The binder covers a largely hydrophobic patch of helices, and the loop residues beside it, on a helix-turn-helix conjugative transposon-like domain-containing protein from Eubacteriales.

Target sequence: MREPIHKGKDLPPIGVLRAASGGDSEAMERVLRYYDDYMSRLCTRTLYDKDGTPHVCVDAHMKRCLEIRLIRAVMRA

Starting binder, a nanobody: QLQLVESGGGLVQAGGSMRLSCAASRNTGLYVVGWHRQAPGKQRELVAKILLDLTKYADSVKGRFTISRDNTKNTVYLQMNSLKVEDTAVYYCAATSVLTDETYWGQGTQVTVSS

Numbering runs sequentially along each chain, without an antibody scheme. All structures and changes in binding are predictions, not measurements. Each step makes one swap in the baseline, the best binder so far.

## Step 1: Position 98

If CDR3 carried arginine in place of Val98, would binding get stronger?

Result: No, it is predicted to weaken greatly. Valine rests against the target's Arg69, Leu70 and Ala73, where a long, positive side chain probably fits poorly. The variant cannot be placed reliably.

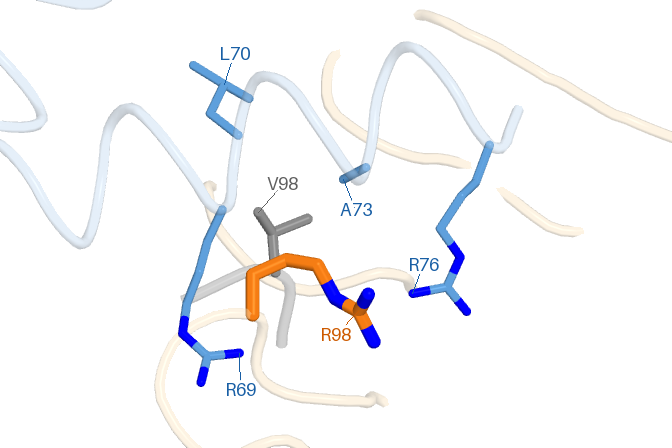
Arginine (orange) in place of Val98 (gray), with target Arg69, Leu70, Ala73 and Arg76 (blue). Here and below, any dashes link polar atoms that lie close in one sampled model; a bond that most other predictions lack is treated as absent in the text.

## Step 2: Position 54

Does glutamate in place of Leu54, in CDR2, reduce the binder's hold?

Result: Yes, the predicted hold drops sharply. Leucine meets the target's Leu17, Arg18 and Ala77. The variant's pose is uncertain, but burying a charge there is probably costly.

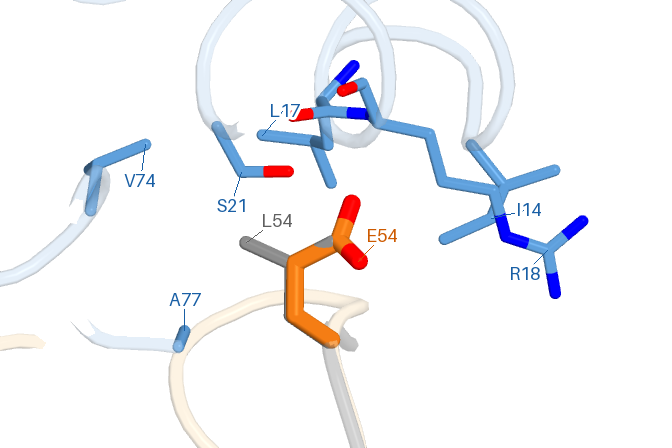
Glutamate in place of Leu54, overlaid on the earlier pose, with target Leu17, Arg18 and Ala77.

## Step 3: Position 101

With glutamine in place of Asp101, in CDR3, does the binder hold on any differently?

Result: Not really; predicted binding is similar. Simple packing replaces the salt bridge to target Arg69, and binder Arg26 loses its bridge to target Glu3. Neither charge pair seems essential.

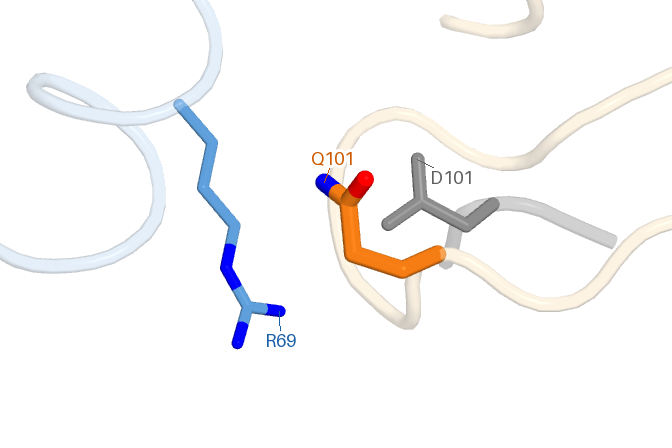
Glutamine in place of Asp101, with target Arg69.

## Step 4: Position 52

Would valine in place of Leu52, in CDR2, be a gain or a loss?

Result: A predicted loss. Leucine spans the target's Leu17 and Tyr35. Valine may be too short to do so, though no dependable pose emerges.

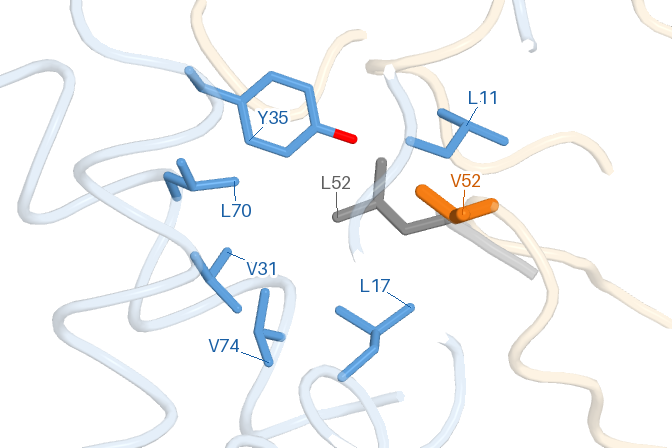
Valine in place of Leu52, with target Leu17 and Tyr35.

## Step 5: Position 31

If CDR1 carried alanine in place of Tyr31, would binding strengthen?

Result: No, it is predicted to stay about the same. Tyrosine only grazes target Glu3, and alanine makes no lasting contact. Binder Arg26 also lets go of Glu3, suggesting this edge contributes little.

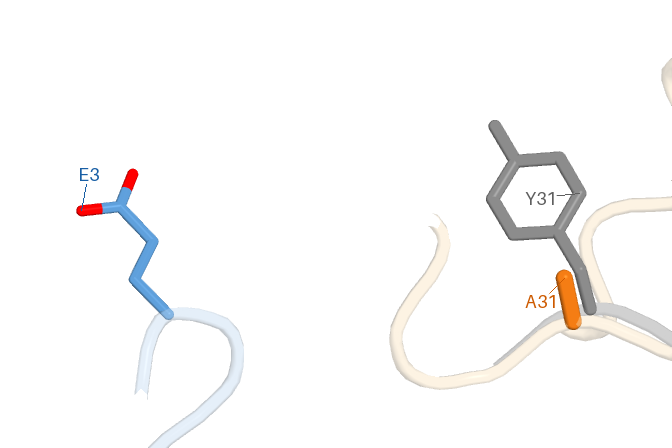
Alanine in place of Tyr31, with target Glu3.

## Step 6: Position 53

Does valine in place of Asp53, in CDR2, loosen the hold?

Result: Yes, the modelled hold is reduced. Aspartate just brushes the target's Leu11, Ile14 and Leu17. Valine matches their oily chemistry, so its shape may be the trouble, but the variant's pose is unresolved.

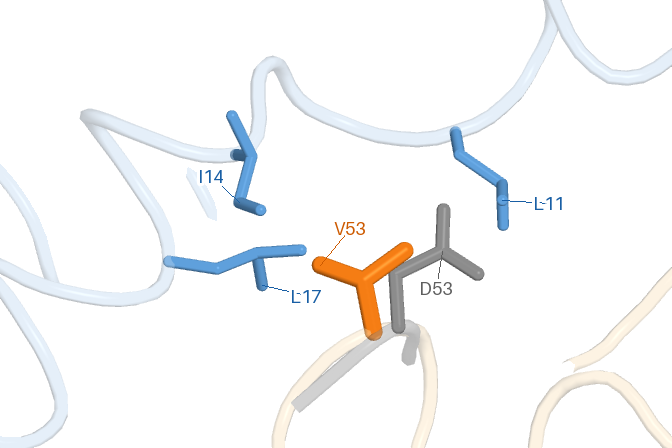
Valine in place of Asp53, with target Leu11, Ile14 and Leu17.

## Step 7: Position 51

With valine in place of Leu51, in CDR2, does the hold change?

Result: Yes, it is predicted to weaken. Leucine lies against the target's Ala73 and Val74. The variant has no trustworthy pose, but a shorter side chain plausibly leaves a gap.

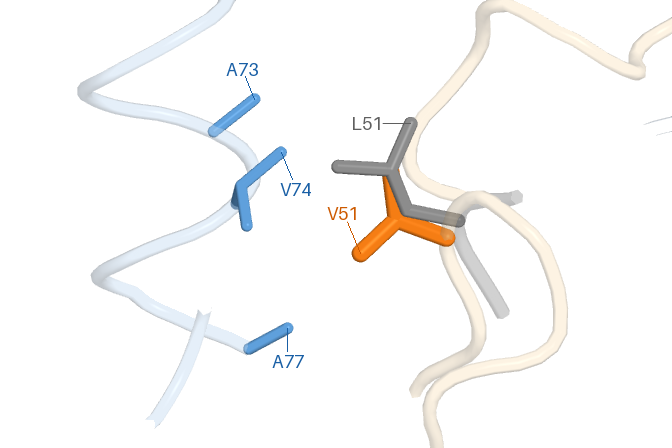
Valine in place of Leu51, with target Ala73, Val74 and Ala77.

## Step 8: Position 53

Would leucine in place of Asp53 be a gain or a loss?

Result: A predicted gain, and the new baseline. Leucine settles against the target's Leu11, Ile14 and Leu17, which aspartate hardly reaches. It probably supplies hydrophobic surface with the reach valine lacks. Binder Arg26 stops packing against target Glu3.

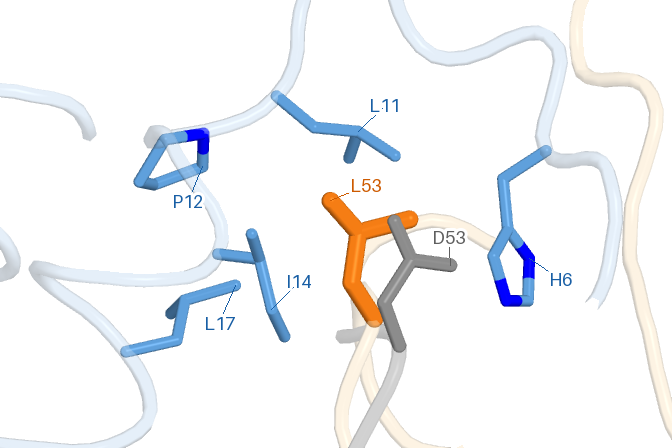
Leucine in place of Asp53, with target Leu11, Ile14 and Leu17.

## Step 9: Position 101

If the binder carried threonine in place of Asp101, would it bind more strongly?

Result: No, computed binding hardly moves, so aspartate stays. The salt bridge to target Arg69 dwindles to a glancing contact. New hydrogen bonds elsewhere, to target Glu3 and the Lys9 backbone, may compensate.

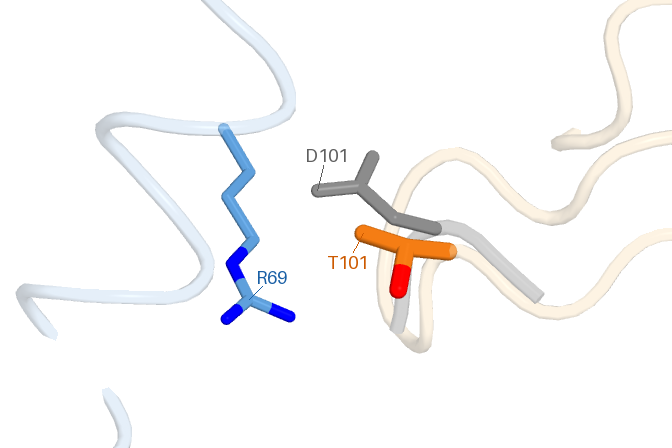
Threonine in place of Asp101, with target Arg69.

## Step 10: Position 99

Does phenylalanine in place of Leu99, in CDR3, reduce the hold?

Result: No, the predicted hold becomes firmer, and the swap is kept. Both residues touch target Leu66 and hydrogen-bond through their backbone to target Arg69, but the ring also reaches the target's Tyr38, Met39 and Leu42. The binder shifts and adds contacts with target His6, Gly8 and Ser21, which may help too.

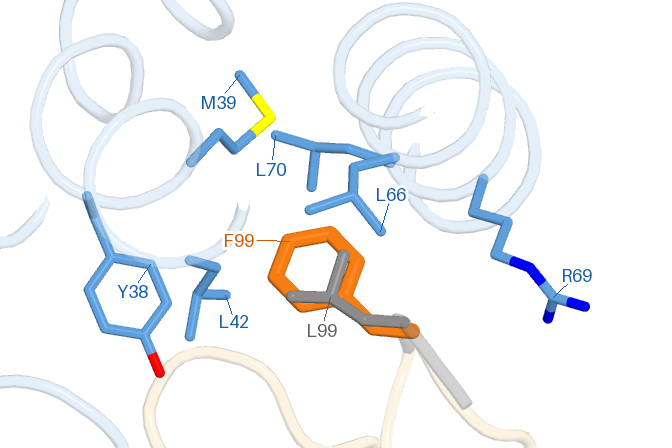
Phenylalanine in place of Leu99, with target Tyr38, Met39, Leu42 and Leu66.

## Step 11: Position 53

With isoleucine in place of Leu53, does the binder hold on any differently?

Result: Yes, the predicted hold is far weaker. Contacts with target Ile14 and Leu17 remain, but Leu11 is lost, and binder Asn71 leaves target Gly8. Isoleucine, like valine, branches next to the backbone, which seems to suit this site poorly.

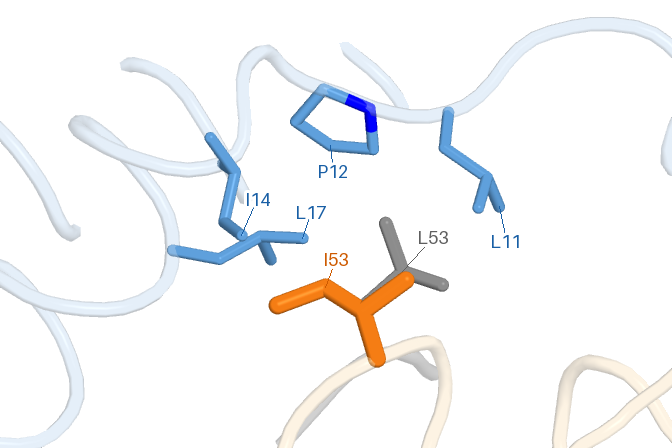
Isoleucine in place of Leu53, with target Leu11, Ile14 and Leu17.

## Step 12: Position 98

Would leucine in place of Val98 be a gain or a loss?

Result: A large predicted loss. Leucine still meets target Leu70 and Ala73 but trades packing against Arg69 for a backbone hydrogen bond. The binder shifts, and despite some new contacts, its Lys56 loses a hydrogen bond to the target's Arg76 backbone. The extra bulk probably unseats it.

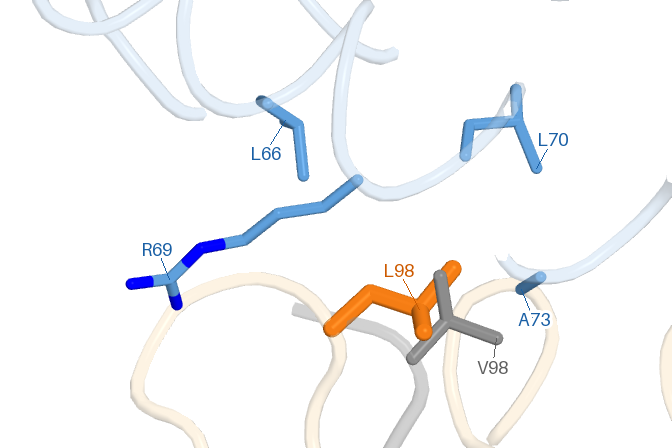
Leucine in place of Val98, with target Arg69, Leu70 and Ala73.

## Step 13: Position 99

If the binder carried isoleucine in place of Phe99, would binding get stronger?

Result: No, it is expected to weaken greatly. Isoleucine keeps the backbone hydrogen bond and the target's Leu42 and Leu66, but misses Tyr38 and Met39. Lost coverage and branching near the backbone may both contribute.

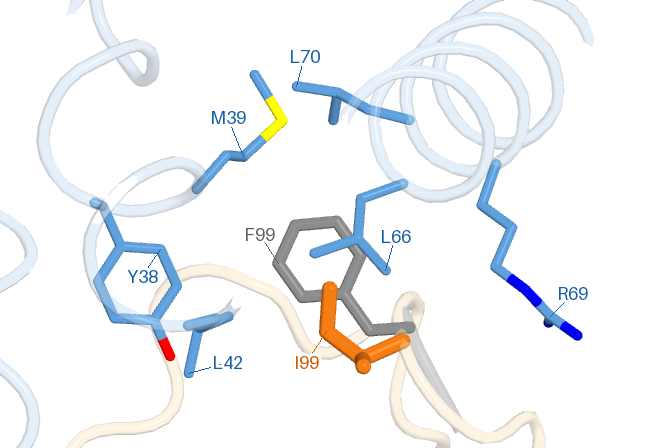
Isoleucine in place of Phe99, with target Tyr38, Met39, Leu42 and Leu66.

## Step 14: Position 30

Does tyrosine in place of Leu30, in CDR1, weaken the hold?

Result: Yes, the predicted hold is reduced. Leucine nestles against target Tyr35 and Tyr38, whereas tyrosine engages only Tyr38, adding a hydrogen bond to it. Other contacts rearrange, and the gains apparently fail to repay the lost packing.

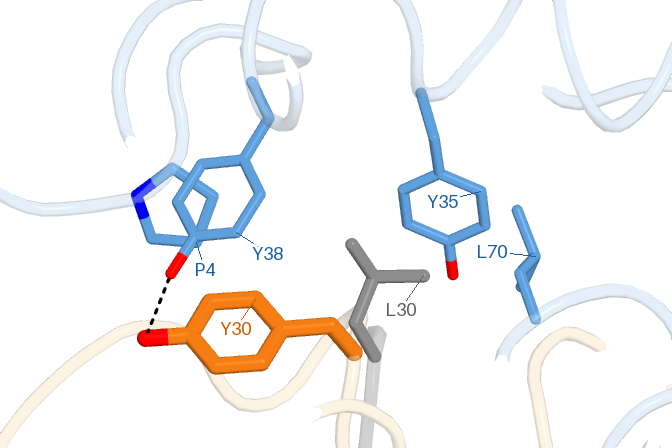
Tyrosine in place of Leu30, with target Tyr35 and Tyr38.

## Step 15: Position 54

With tyrosine in place of Leu54, does the hold change?

Result: Yes, the modelled hold falls steeply. Leucine touches the target's Leu17, Arg18, Ser21 and Ala77, while tyrosine meets Arg76 instead. The pose moves, pulling binder Leu52 off target Leu17 and Tyr35, which suggests the ring is too large.

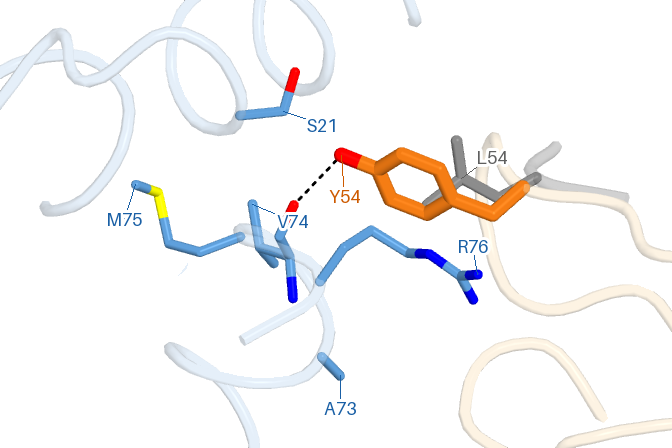
Tyrosine in place of Leu54, the old binder overlaid on the new pose, with target Ser21 and Arg76.

## Step 16: Position 29

Would aspartate in place of Gly29, in CDR1, be a gain or a loss?

Result: A predicted gain, which joins the baseline. Glycine has no stable contact, whereas aspartate hydrogen-bonds to target His6 and Tyr35 and leans on the latter. These polar partners probably outweigh binder Asn27's lost contact with His6.

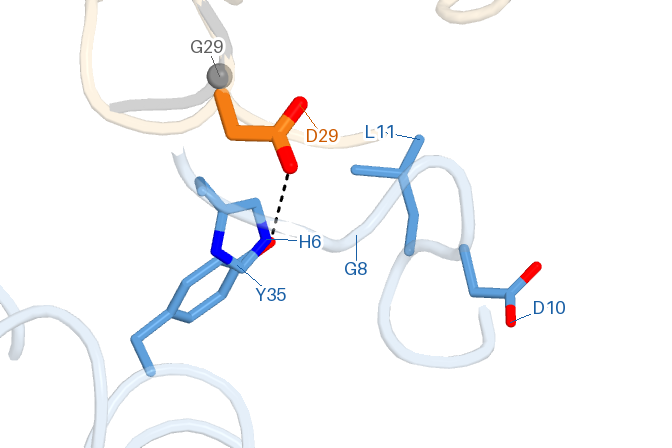
Aspartate in place of Gly29, with target His6 and Tyr35.

## Step 17: Position 52

If the binder carried tyrosine in place of Leu52, would binding strengthen?

Result: No, predicted binding is much weaker. No reliable pose is found, but leucine's spot against target Leu17 and Tyr35 seems selective for size, disfavoring both small valine and bulky tyrosine.

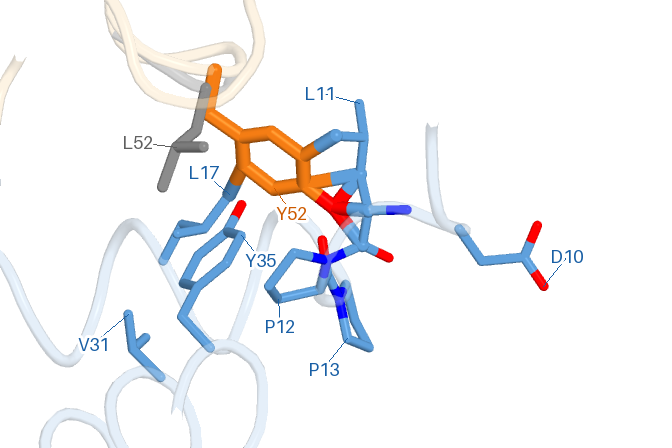
Tyrosine in place of Leu52, with target Leu17 and Tyr35.

## Step 18: Position 99

Does leucine in place of Phe99 reduce the hold?

Result: No, the predicted hold is about the same, and phenylalanine stays. Leucine gives up the target's Tyr38, Met39 and Leu42, while binder Leu30 gains target Leu70 and binder Asn71 gains target Leu11. These may compensate now that binder Asp29 is present, though the contacts do not fully explain the contrast with step 10.

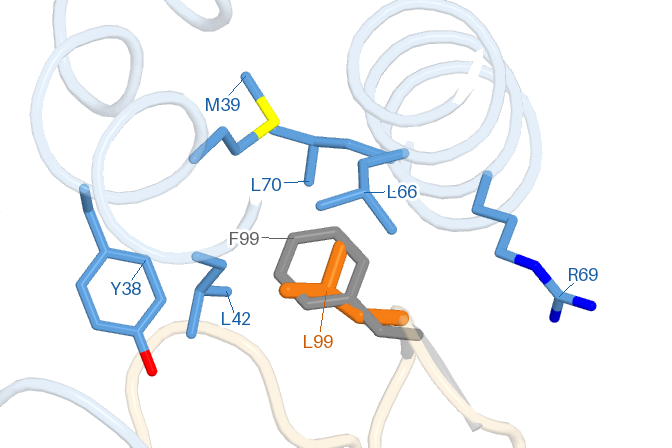
Leucine in place of Phe99, with target Tyr38, Met39, Leu42 and Leu66.

## What the target wants

The best design carries aspartate in place of Gly29, leucine in place of Asp53 and phenylalanine in place of Leu99. It is predicted to bind far better than the start, with a confidently modelled interface.

Final sequence: QLQLVESGGGLVQAGGSMRLSCAASRNTDLYVVGWHRQAPGKQRELVAKILLLLTKYADSVKGRFTISRDNTKNTVYLQMNSLKVEDTAVYYCAATSVFTDETYWGQGTQVTVSS

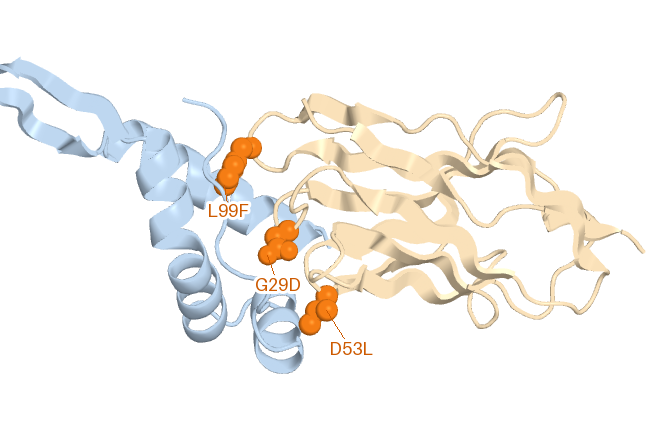
The final complex, target pale blue and binder pale orange, with side chains that differ from the start as orange spheres.

The predictions favor closely fitted hydrophobic side chains. Leucines at binder positions 51 to 54 cover the target around Leu11, Ile14, Leu17, Ala73 and Val74, while binder Leu30 meets target Tyr35 and Tyr38. In CDR3, they favor compact valine at 98 and phenylalanine at 99, although leucine serves about as well at 99 in the final setting. Aspartate at binder position 29 adds useful hydrogen bonds, whereas positions 31 and 101 tolerate the swaps tried.

The predictions argue against arginine or leucine at 98, glutamate at 54, and tyrosine at 30, 52 or 54. They also disfavor every valine or isoleucine tried at 51, 52, 53 and 99. On this surface, a hydrophobic side chain appears to need a matching length and branching pattern as well.